Scientist: The target is a bacterial Peptidase M15C domain-containing protein: MIYAALQSDTLSWQRSLKFAGFYRGRLDGLTGPLTREAAALWRESHQQLQTRYGRLDKRTEDNLLTLQPLAALKVRQMMTALRGLADWKLICGIRTYEEQDRLYGKRPRVTRAKGGQSMHNFGIAGDVCLFVDGKDVWTPSEGANSIYKPVAALAHKLGLVWGGDFKSIYDPGHVQLGELSTATLHHAYTTGSATLAQLLQS

The starting nanobody, numbered sequentially along its chain, is: EVQLVESGGGVVQPGGSLRLSCVASRISVSDAVLAWYRQTPGNQRDWLATIASGFPIRYADSVKGRFTVSRDNAKNTVYLQMNSLRPEDTALYYCRDLIENYWGQGTLVTVSS

Co-folded model of the target and the binder:
């Protein structure tokens, strides 16, 4: 469902495909052979990761499929280990610009970020949640007794940025690939001026 | 490259006990997230238990109370103590590094009279 929603806006989909380095056409919002070829490379890249690391639960797999393959590699490694420890799921992957703007418009406020101002908008961030007896468990505790201790440890080991280390907010379910600004990511993502791999190398 | 070598499989009577070993190389078991799995013919590998330093050991419901995982850091080895064995415990048993995604070769356990 989430992957299908990502593909439903062709321009946004082309941006994701170009950011991954798979799409070499114009960002024109028109599905053609180049868009279809890039989409096949995206699916193949994710299938290779799934084959290598094994299949996880449906919700986690649906969200992993929305991530840039470079981010999905690290997040999949983290999720494989987290699932061994407890019933952790990846509950959020990409959030489209339109979804972000919709959340921004909600009252009472649920986010201060508009489209292009969240790491989730570029397919490089994910949110994890612990489930006990099928129900999500959320506790904003810090320190050694926090349920998020394994998330912190695994994110640090894998070179992901953990949201519990943020200075301005405590976001312990959040992980992301890199510390590039949303302004830099937004420019590259919307214009197609650089791939994620190119930005991470600079 | 990580290597995991299971041993200790064999034939045992129902109700008996067996201790499996997983010896690791090129990683430290104290820093790893390691798990035991088993596989019966024609089926997928089933998760049994996970051990990681600083976290409670987690067991699948099917083996909880009968199987115990332990670790010897000096020998770089993880163990699976299997008690009250049943014919349905007959399987190939595997050790897996969950982060690096390495599997051992497996060791066969047969529970038969």
């Amino acid at each position: 469902m989430i992957y299908a929603a990502l593909q439903s806006d062709t321009l946004s989909w082309q941006r994701s495909l170009k950011f991954a380095g798979f799409y070499r056409g114009r960002l024109d919002g028109l599905t053609g052979p180049l868009t279809r070829e890039a989409a096949a490379l995206w699916r193949e890249s994710h299938q290779q990761l799934q084959t290598r690391y094994g299949r996880l639960d449906k919700r986690t797999e649906d969200n992993l499929l929305t991530l840039q393959p470079l981010a999905a590699l690290k997040v999949r490694q983290m999720m494989t280990a987290l699932r061994g420890l407890a019933d952790w799921k990846l509950i959020c992957g990409i959030r489209t610009y339109e979804e972000q703007d919709r959340l921004y418009g909600k009252r009472p406020r649920v986010t201060r970020a508009k489209g292009g101002q969240s790491m989730h908008n570029f397919g490089i961030a994910g949110d994890v949640c612990l489930f006990v007896d099928g129900k999500d468990v959320w506790t904003p505790s810090e320190g050694a007794n926090s349920i998020y201790k394994p998330v912190a440890a695994l994110a640090h080991k894998l070179g992901l940025v953990w949201g519990g280390d943020f200075k301005s907010i405590y976001d312990p379910g959040h992980v992301q690939l890199g510390e590039l600004s949303t302004a830099t990511l937004h420019h590259a993502y919307t214009t197609g001026s650089a791939t994620l791999a190119q930005l991470l190398q600079s | 490259e990580v290597q995991l070598v299971e041993s200790g499989g064999g034939v045992v009577q129902p109700g008996g006990s067996l201790r499996l070993s997983c010896v690791a190389s090129r990683i430290s078991v104290s820093d790893a997230v390691l798990a035991w799995y088993r596989q019966t013919p024609g089926n997928q590998r089933d998760w049994l238990a996970t051990i990681a330093s600083g976290f409670p050991i987690r067991y699948a419901d099917s083996v909880k109370g009968r199987f115990t995982v332990s670790r010897d850091n000096a020998k770089n080895t993880v163990y699976l103590q299997m008690n009250s064995l049943r014919p349905e415990d007959t399987a190939l048993y595997y050790c897996r590094d969950l982060i690096e995604n390495y599997w051992g070769q497996g060791t066969l356990v047969t529970v038969s009279s």

Colleague: Every structure and effect here comes from a computed prediction of the interface, not from measurement.

Scientist: What happens with D31->E/L98->Y?

Colleague: D31 in CDR1 grazes the target's K157, and L98 in CDR3 rests against its helical T80 and A81. The modelled interface deteriorates sharply, leaving no reliable pose. Tyrosine may be too bulky there, but the swaps aren't separated.

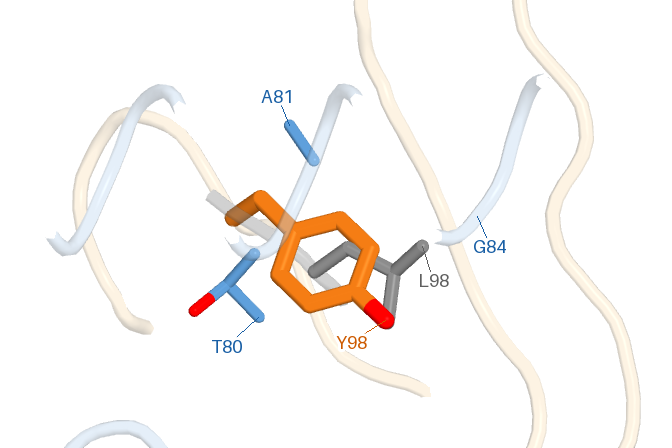
L98->Y near target T80, A81 and G84, with the old side chain gray, the new one orange and target residues blue. The close-ups each come from a single predicted structure, whose polar contacts are dashed; the text counts only contacts that most of the models share.

Scientist: And R58->L?

Colleague: R58 in CDR2 hydrogen-bonds to the target's R83 backbone and lies along L85 and A86. The mutant is predicted to bind worse, and its placement is uncertain. Leucine's side chain cannot donate a hydrogen bond, which probably matters.

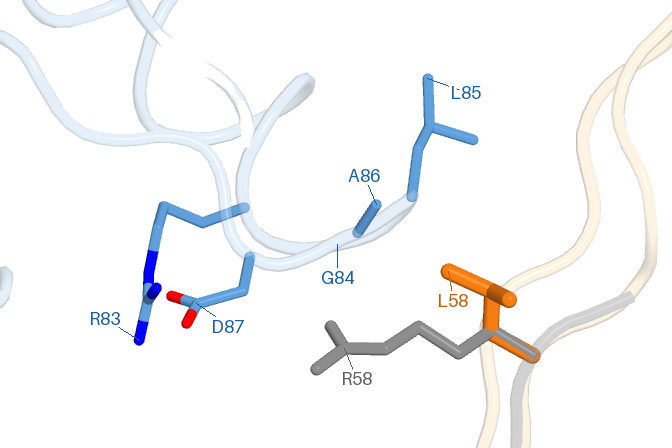
R58->L beside target residues R83 to D87.

Scientist: What about R96->D/L98->Y, both in CDR3?

Colleague: R96 hydrogen-bonds to the backbone of target Y53, while L98 covers T80 and A81. This is a large predicted loss, without a dependable pose. Tyrosine at 98 is again a suspect, though the charge reversal could also contribute.

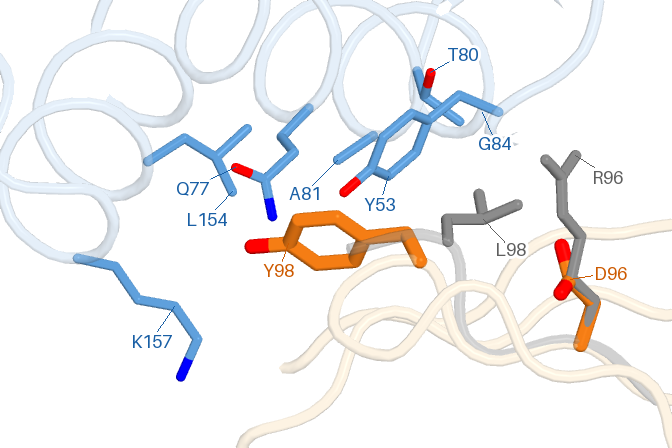
R96->D/L98->Y with target Y53, T80, A81 and their neighbors.

Scientist: How does F55->D fare?

Colleague: This CDR2 phenylalanine sits against the target's L85, K149 and P150. The calculation strongly disfavors the swap and cannot place the binder with confidence. Despite the nearby lysine, the patch seems to want a nonpolar ring more than a small acid.

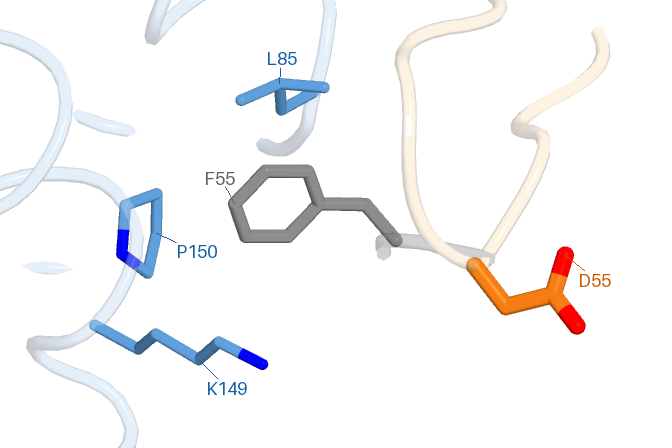
F55->D near target L85, K149 and P150.

Scientist: Suppose the chemistry stays closer, with F55->Y/R58->K?

Colleague: F55 contacts target L85, K149 and P150, and R58 bonds to the R83 backbone. The mutant ranks lower, with an uncertain pose. Tyrosine adds a hydroxyl, and lysine keeps the charge but lacks arginine's flat array of hydrogen-bond donors. Either could be responsible.

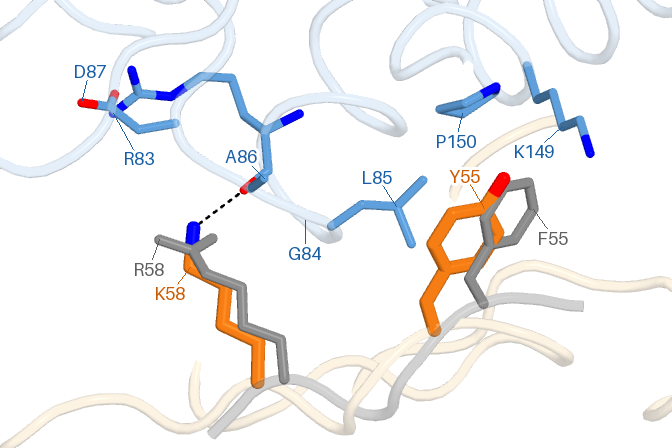
F55->Y/R58->K with target R83 to D87, K149 and P150.

Scientist: What does A52->S do?

Colleague: The binder's A52, in CDR2, only brushes target L85. Serine brings a predicted loss and no trustworthy pose. So light a contact explains little, though a hydroxyl may be unwelcome beside leucine.

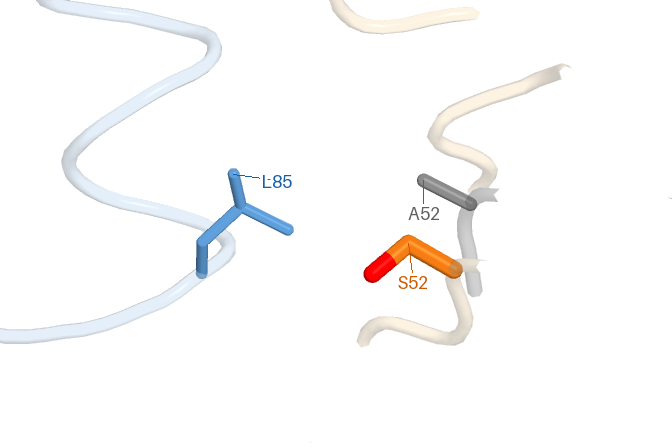
A52->S next to target L85.

Scientist: And T50->I?

Colleague: T50 in CDR2 lies against target G84 and hydrogen-bonds to its backbone. The mutant ranks far lower and has no settled position. Isoleucine removes the hydroxyl and adds bulk, probably where the target's backbone leaves little room.

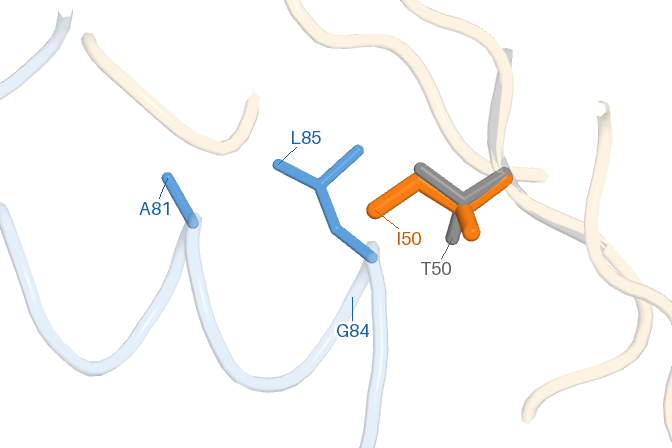
T50->I near target A81, G84 and L85.

Scientist: What comes of R58->H/L98->P?

Colleague: R58 reaches the target's R83 backbone, and L98 meets T80 and A81. Predicted binding is much worse, with no credible pose. Histidine has less reach, and proline could distort CDR3, but their effects can't be told apart.

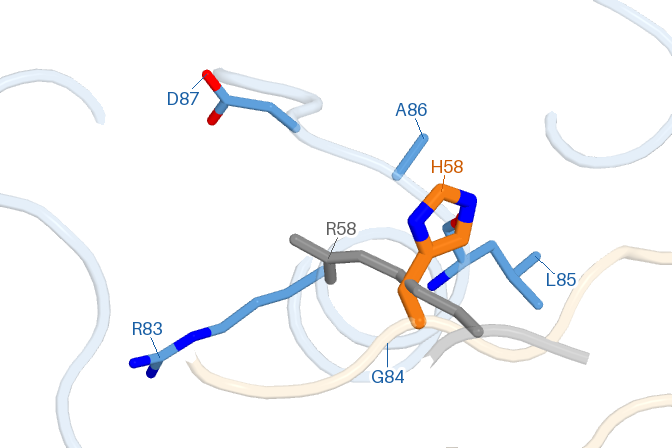
R58->H beside target residues R83 to D87.

Scientist: How about R58->M alone?

Colleague: Besides bonding to target R83, the arginine runs along L85 and A86. Methionine is disfavored by the calculation, and the pose is doubtful. A long, flexible chain apparently isn't enough without arginine's polar tip. The starting design is still the parent.

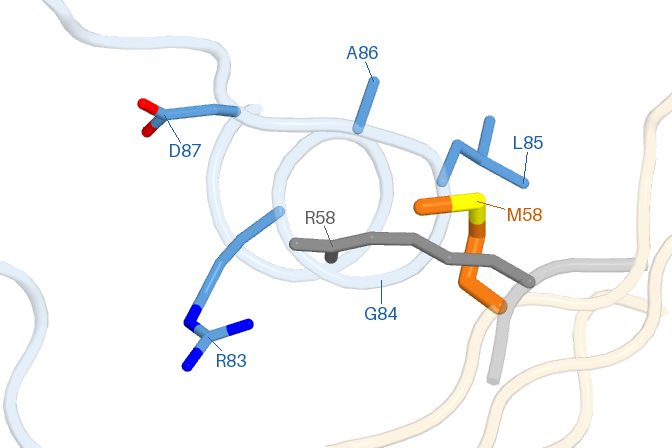
R58->M beside target residues R83 to D87.

Scientist: What about A52->M/N101->M?

Colleague: A52 skims target L85. N101 in CDR3 hydrogen-bonds to the backbone of the target's R52 and touches Y53. The modelled interface improves, and this mutant becomes the parent.

The binder's M52 now reaches L85, A153, L154 and K157, while M101 gives up the hydrogen bond and lies against target R52, Y53 and Q77. Elsewhere, D31 gains a backbone hydrogen bond to K157, V33 meets that same lysine, and framework W47 meets G84. T50 loses its bond to G84, F55 leaves L85, and I99 leaves L154. Filling the nonpolar space near L154 is a plausible benefit, but neither swap is tested alone.

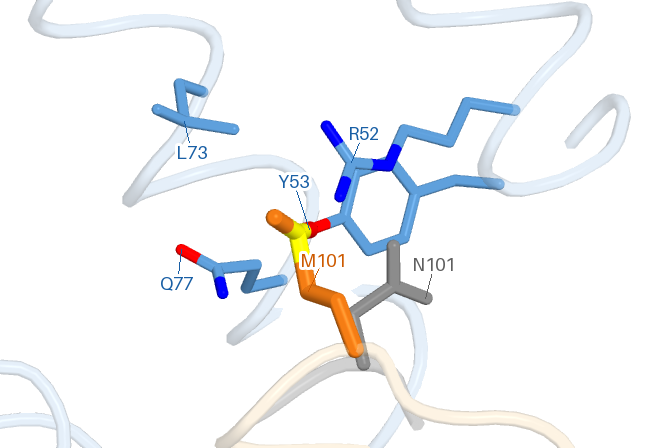
N101->M among target R52, Y53, L73 and Q77.

Scientist: On that parent, what does R96->L do?

Colleague: Here R96 hydrogen-bonds to the backbone of target R52 and leans on Y53. Leucine gives a predicted gain and is kept in the new parent.

L96 still contacts Y53, and framework Y37 now hydrogen-bonds to the Y53 backbone. W47 adds a contact with R83 and F55 regains L85, while T50 eases off G84 and M52 off L85. A compact nonpolar side chain probably suits the tyrosine ring and lets Y37 approach, so the arginine's hydrogen bond appears dispensable.

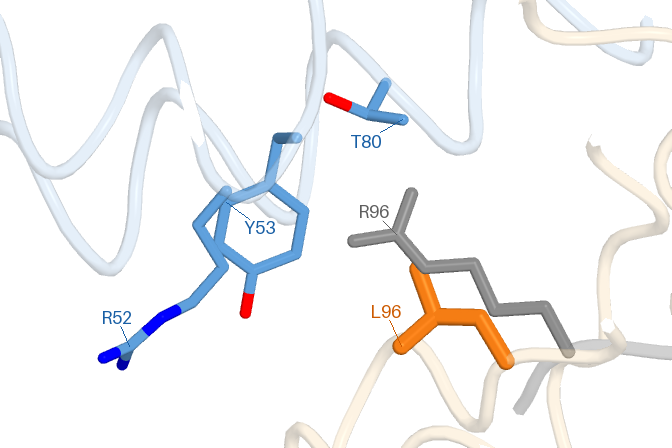
R96->L near target R52, Y53 and T80.

Scientist: And T50->H?

Colleague: T50 now makes only glancing contact with target T80, A81 and G84. The calculation heavily disfavors histidine and finds no convincing pose. As with isoleucine, crowding is a likely cause: a residue can touch little and still have no room to grow.

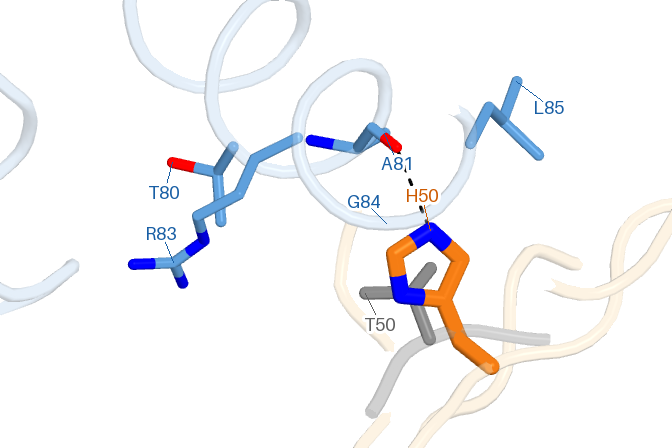
T50->H near target T80, A81 and R83 to L85.

Scientist: What happens with M52->V/P56->L in CDR2?

Colleague: M52 nestles against target L154 and K157, and P56 lightly touches G84 and L85. The mutant is predicted to bind much worse, and its orientation is unresolved. Valine may fall short of the helix that methionine reaches, or leucine may disturb the loop.

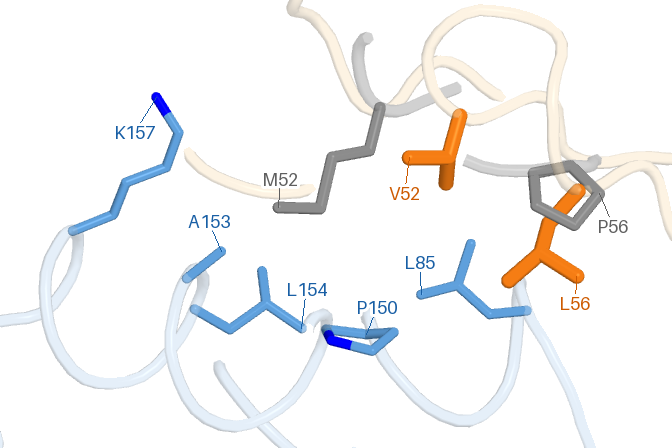
M52->V/P56->L with target L85, P150, A153, L154 and K157.

Scientist: How does V33->I/T50->V compare?

Colleague: V33 in CDR1 contacts target K157, and T50 sits just at the edge of T80, A81 and G84. The modelled interface deteriorates greatly, with no firm pose. Valine is about threonine's size, so bulk at 50 can't explain this one. The missing hydroxyl or the extra carbon at 33 might, but the contacts don't settle it.

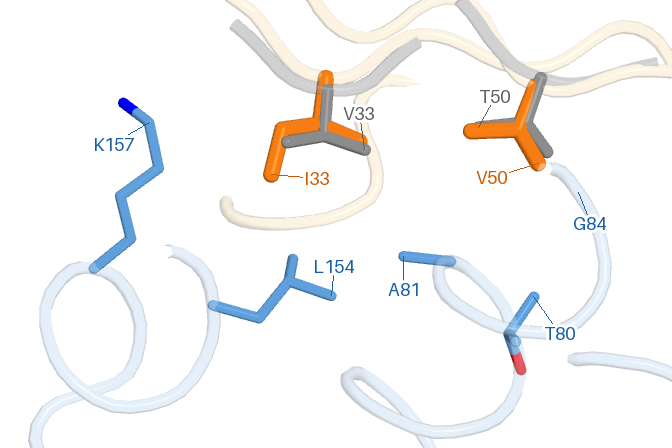
V33->I/T50->V with target T80, A81, G84, L154 and K157.

Scientist: And an aromatic, R58->Y?

Colleague: In this parent, R58 hydrogen-bonds to the backbones of target R83 and A86, shares a backbone-to-backbone bond with G84, and lies along G84 through D87. The mutant ranks lower. Tyrosine keeps the G84 bond and touches G84 and L85, but loses the bonds to R83 and A86 and the contact with D87. Arginine seems especially suited to the exposed backbone where this helix ends, consistent with the other swaps at 58.

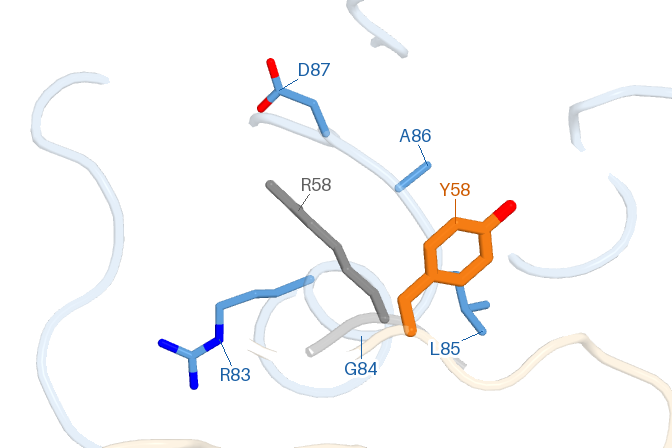
R58->Y beside target residues R83 to D87.

Scientist: What about P56->A/M101->N?

Colleague: P56 grazes target G84 and L85, while M101 lies against Y53, L73 and Q77. The result is a large predicted gain, making this the parent.

A56 touches the same residues just as lightly. The restored N101 hydrogen-bonds to Y53, and Y37 now also rests against that tyrosine. Asparagine may suit Y53 better, and alanine may relax CDR2, but neither can take the credit alone. The earlier gain evidently need not have come from methionine at 101.

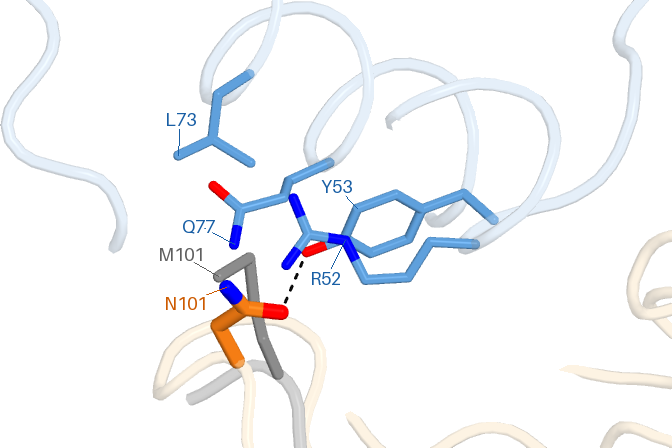
M101->N among target R52, Y53, L73 and Q77.

Scientist: What does F55->W/L98->F do?

Colleague: F55 covers target L85, K149 and P150. L98 fits against Y53, T80 and A81, with a backbone hydrogen bond to Q77. The mutant ranks far below the parent, and its pose can't be trusted. Both swaps add bulk, and either might overfill its site.

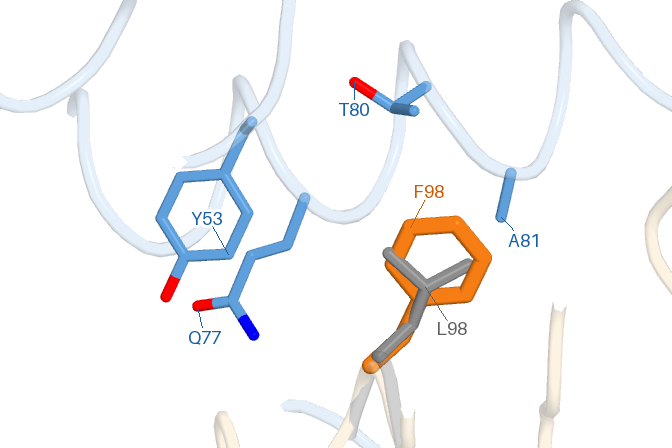
L98->F near target Y53, Q77, T80 and A81.

Scientist: Which design comes out best overall?

Colleague: The one carrying A52->M/P56->A/R96->L, with position 101 back at asparagine. It ranks far above the start and has a confidently predicted interface: EVQLVESGGGVVQPGGSLRLSCVASRISVSDAVLAWYRQTPGNQRDWLATIMSGFAIRYADSVKGRFTVSRDNAKNTVYLQMNSLRPEDTALYYCLDLIENYWGQGTLVTVSS

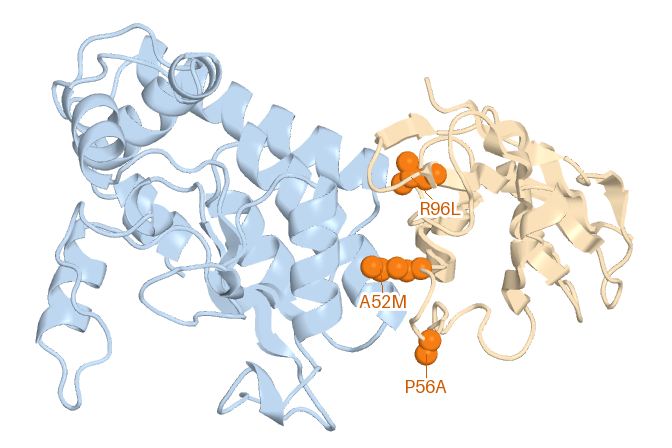
The final complex, with the target pale blue, the binder pale orange and side chains that differ from the start as orange spheres.

Scientist: So what does this target want from a binder?

Colleague: The predictions favor arginine at binder position 58, bonding to the target's backbone around R83 to A86, with W47 alongside. They favor nonpolar cover for the neighboring helix: F55 against K149, P150 and nearby L85, M52 and V33 against L154 and K157, and I99 against K157 and L158. D31 adds a backbone bond to K157.

Around target Y53, the favored arrangement combines leucines at 96 and 98 with hydrogen bonds from Y37 and N101. L98 also covers T80 and A81, and framework Q44 and W103 extend the contact over target T51, R52 and G54. Threonine is preferred at 50, and the best design has a small alanine at 56.

The calculation argues against replacing R58, enlarging T50, or putting an acid at 55 or serine at 52. Aromatics or proline at 98, other rings at 55, and valine at 52 also look unfavorable, though that evidence comes only from paired swaps.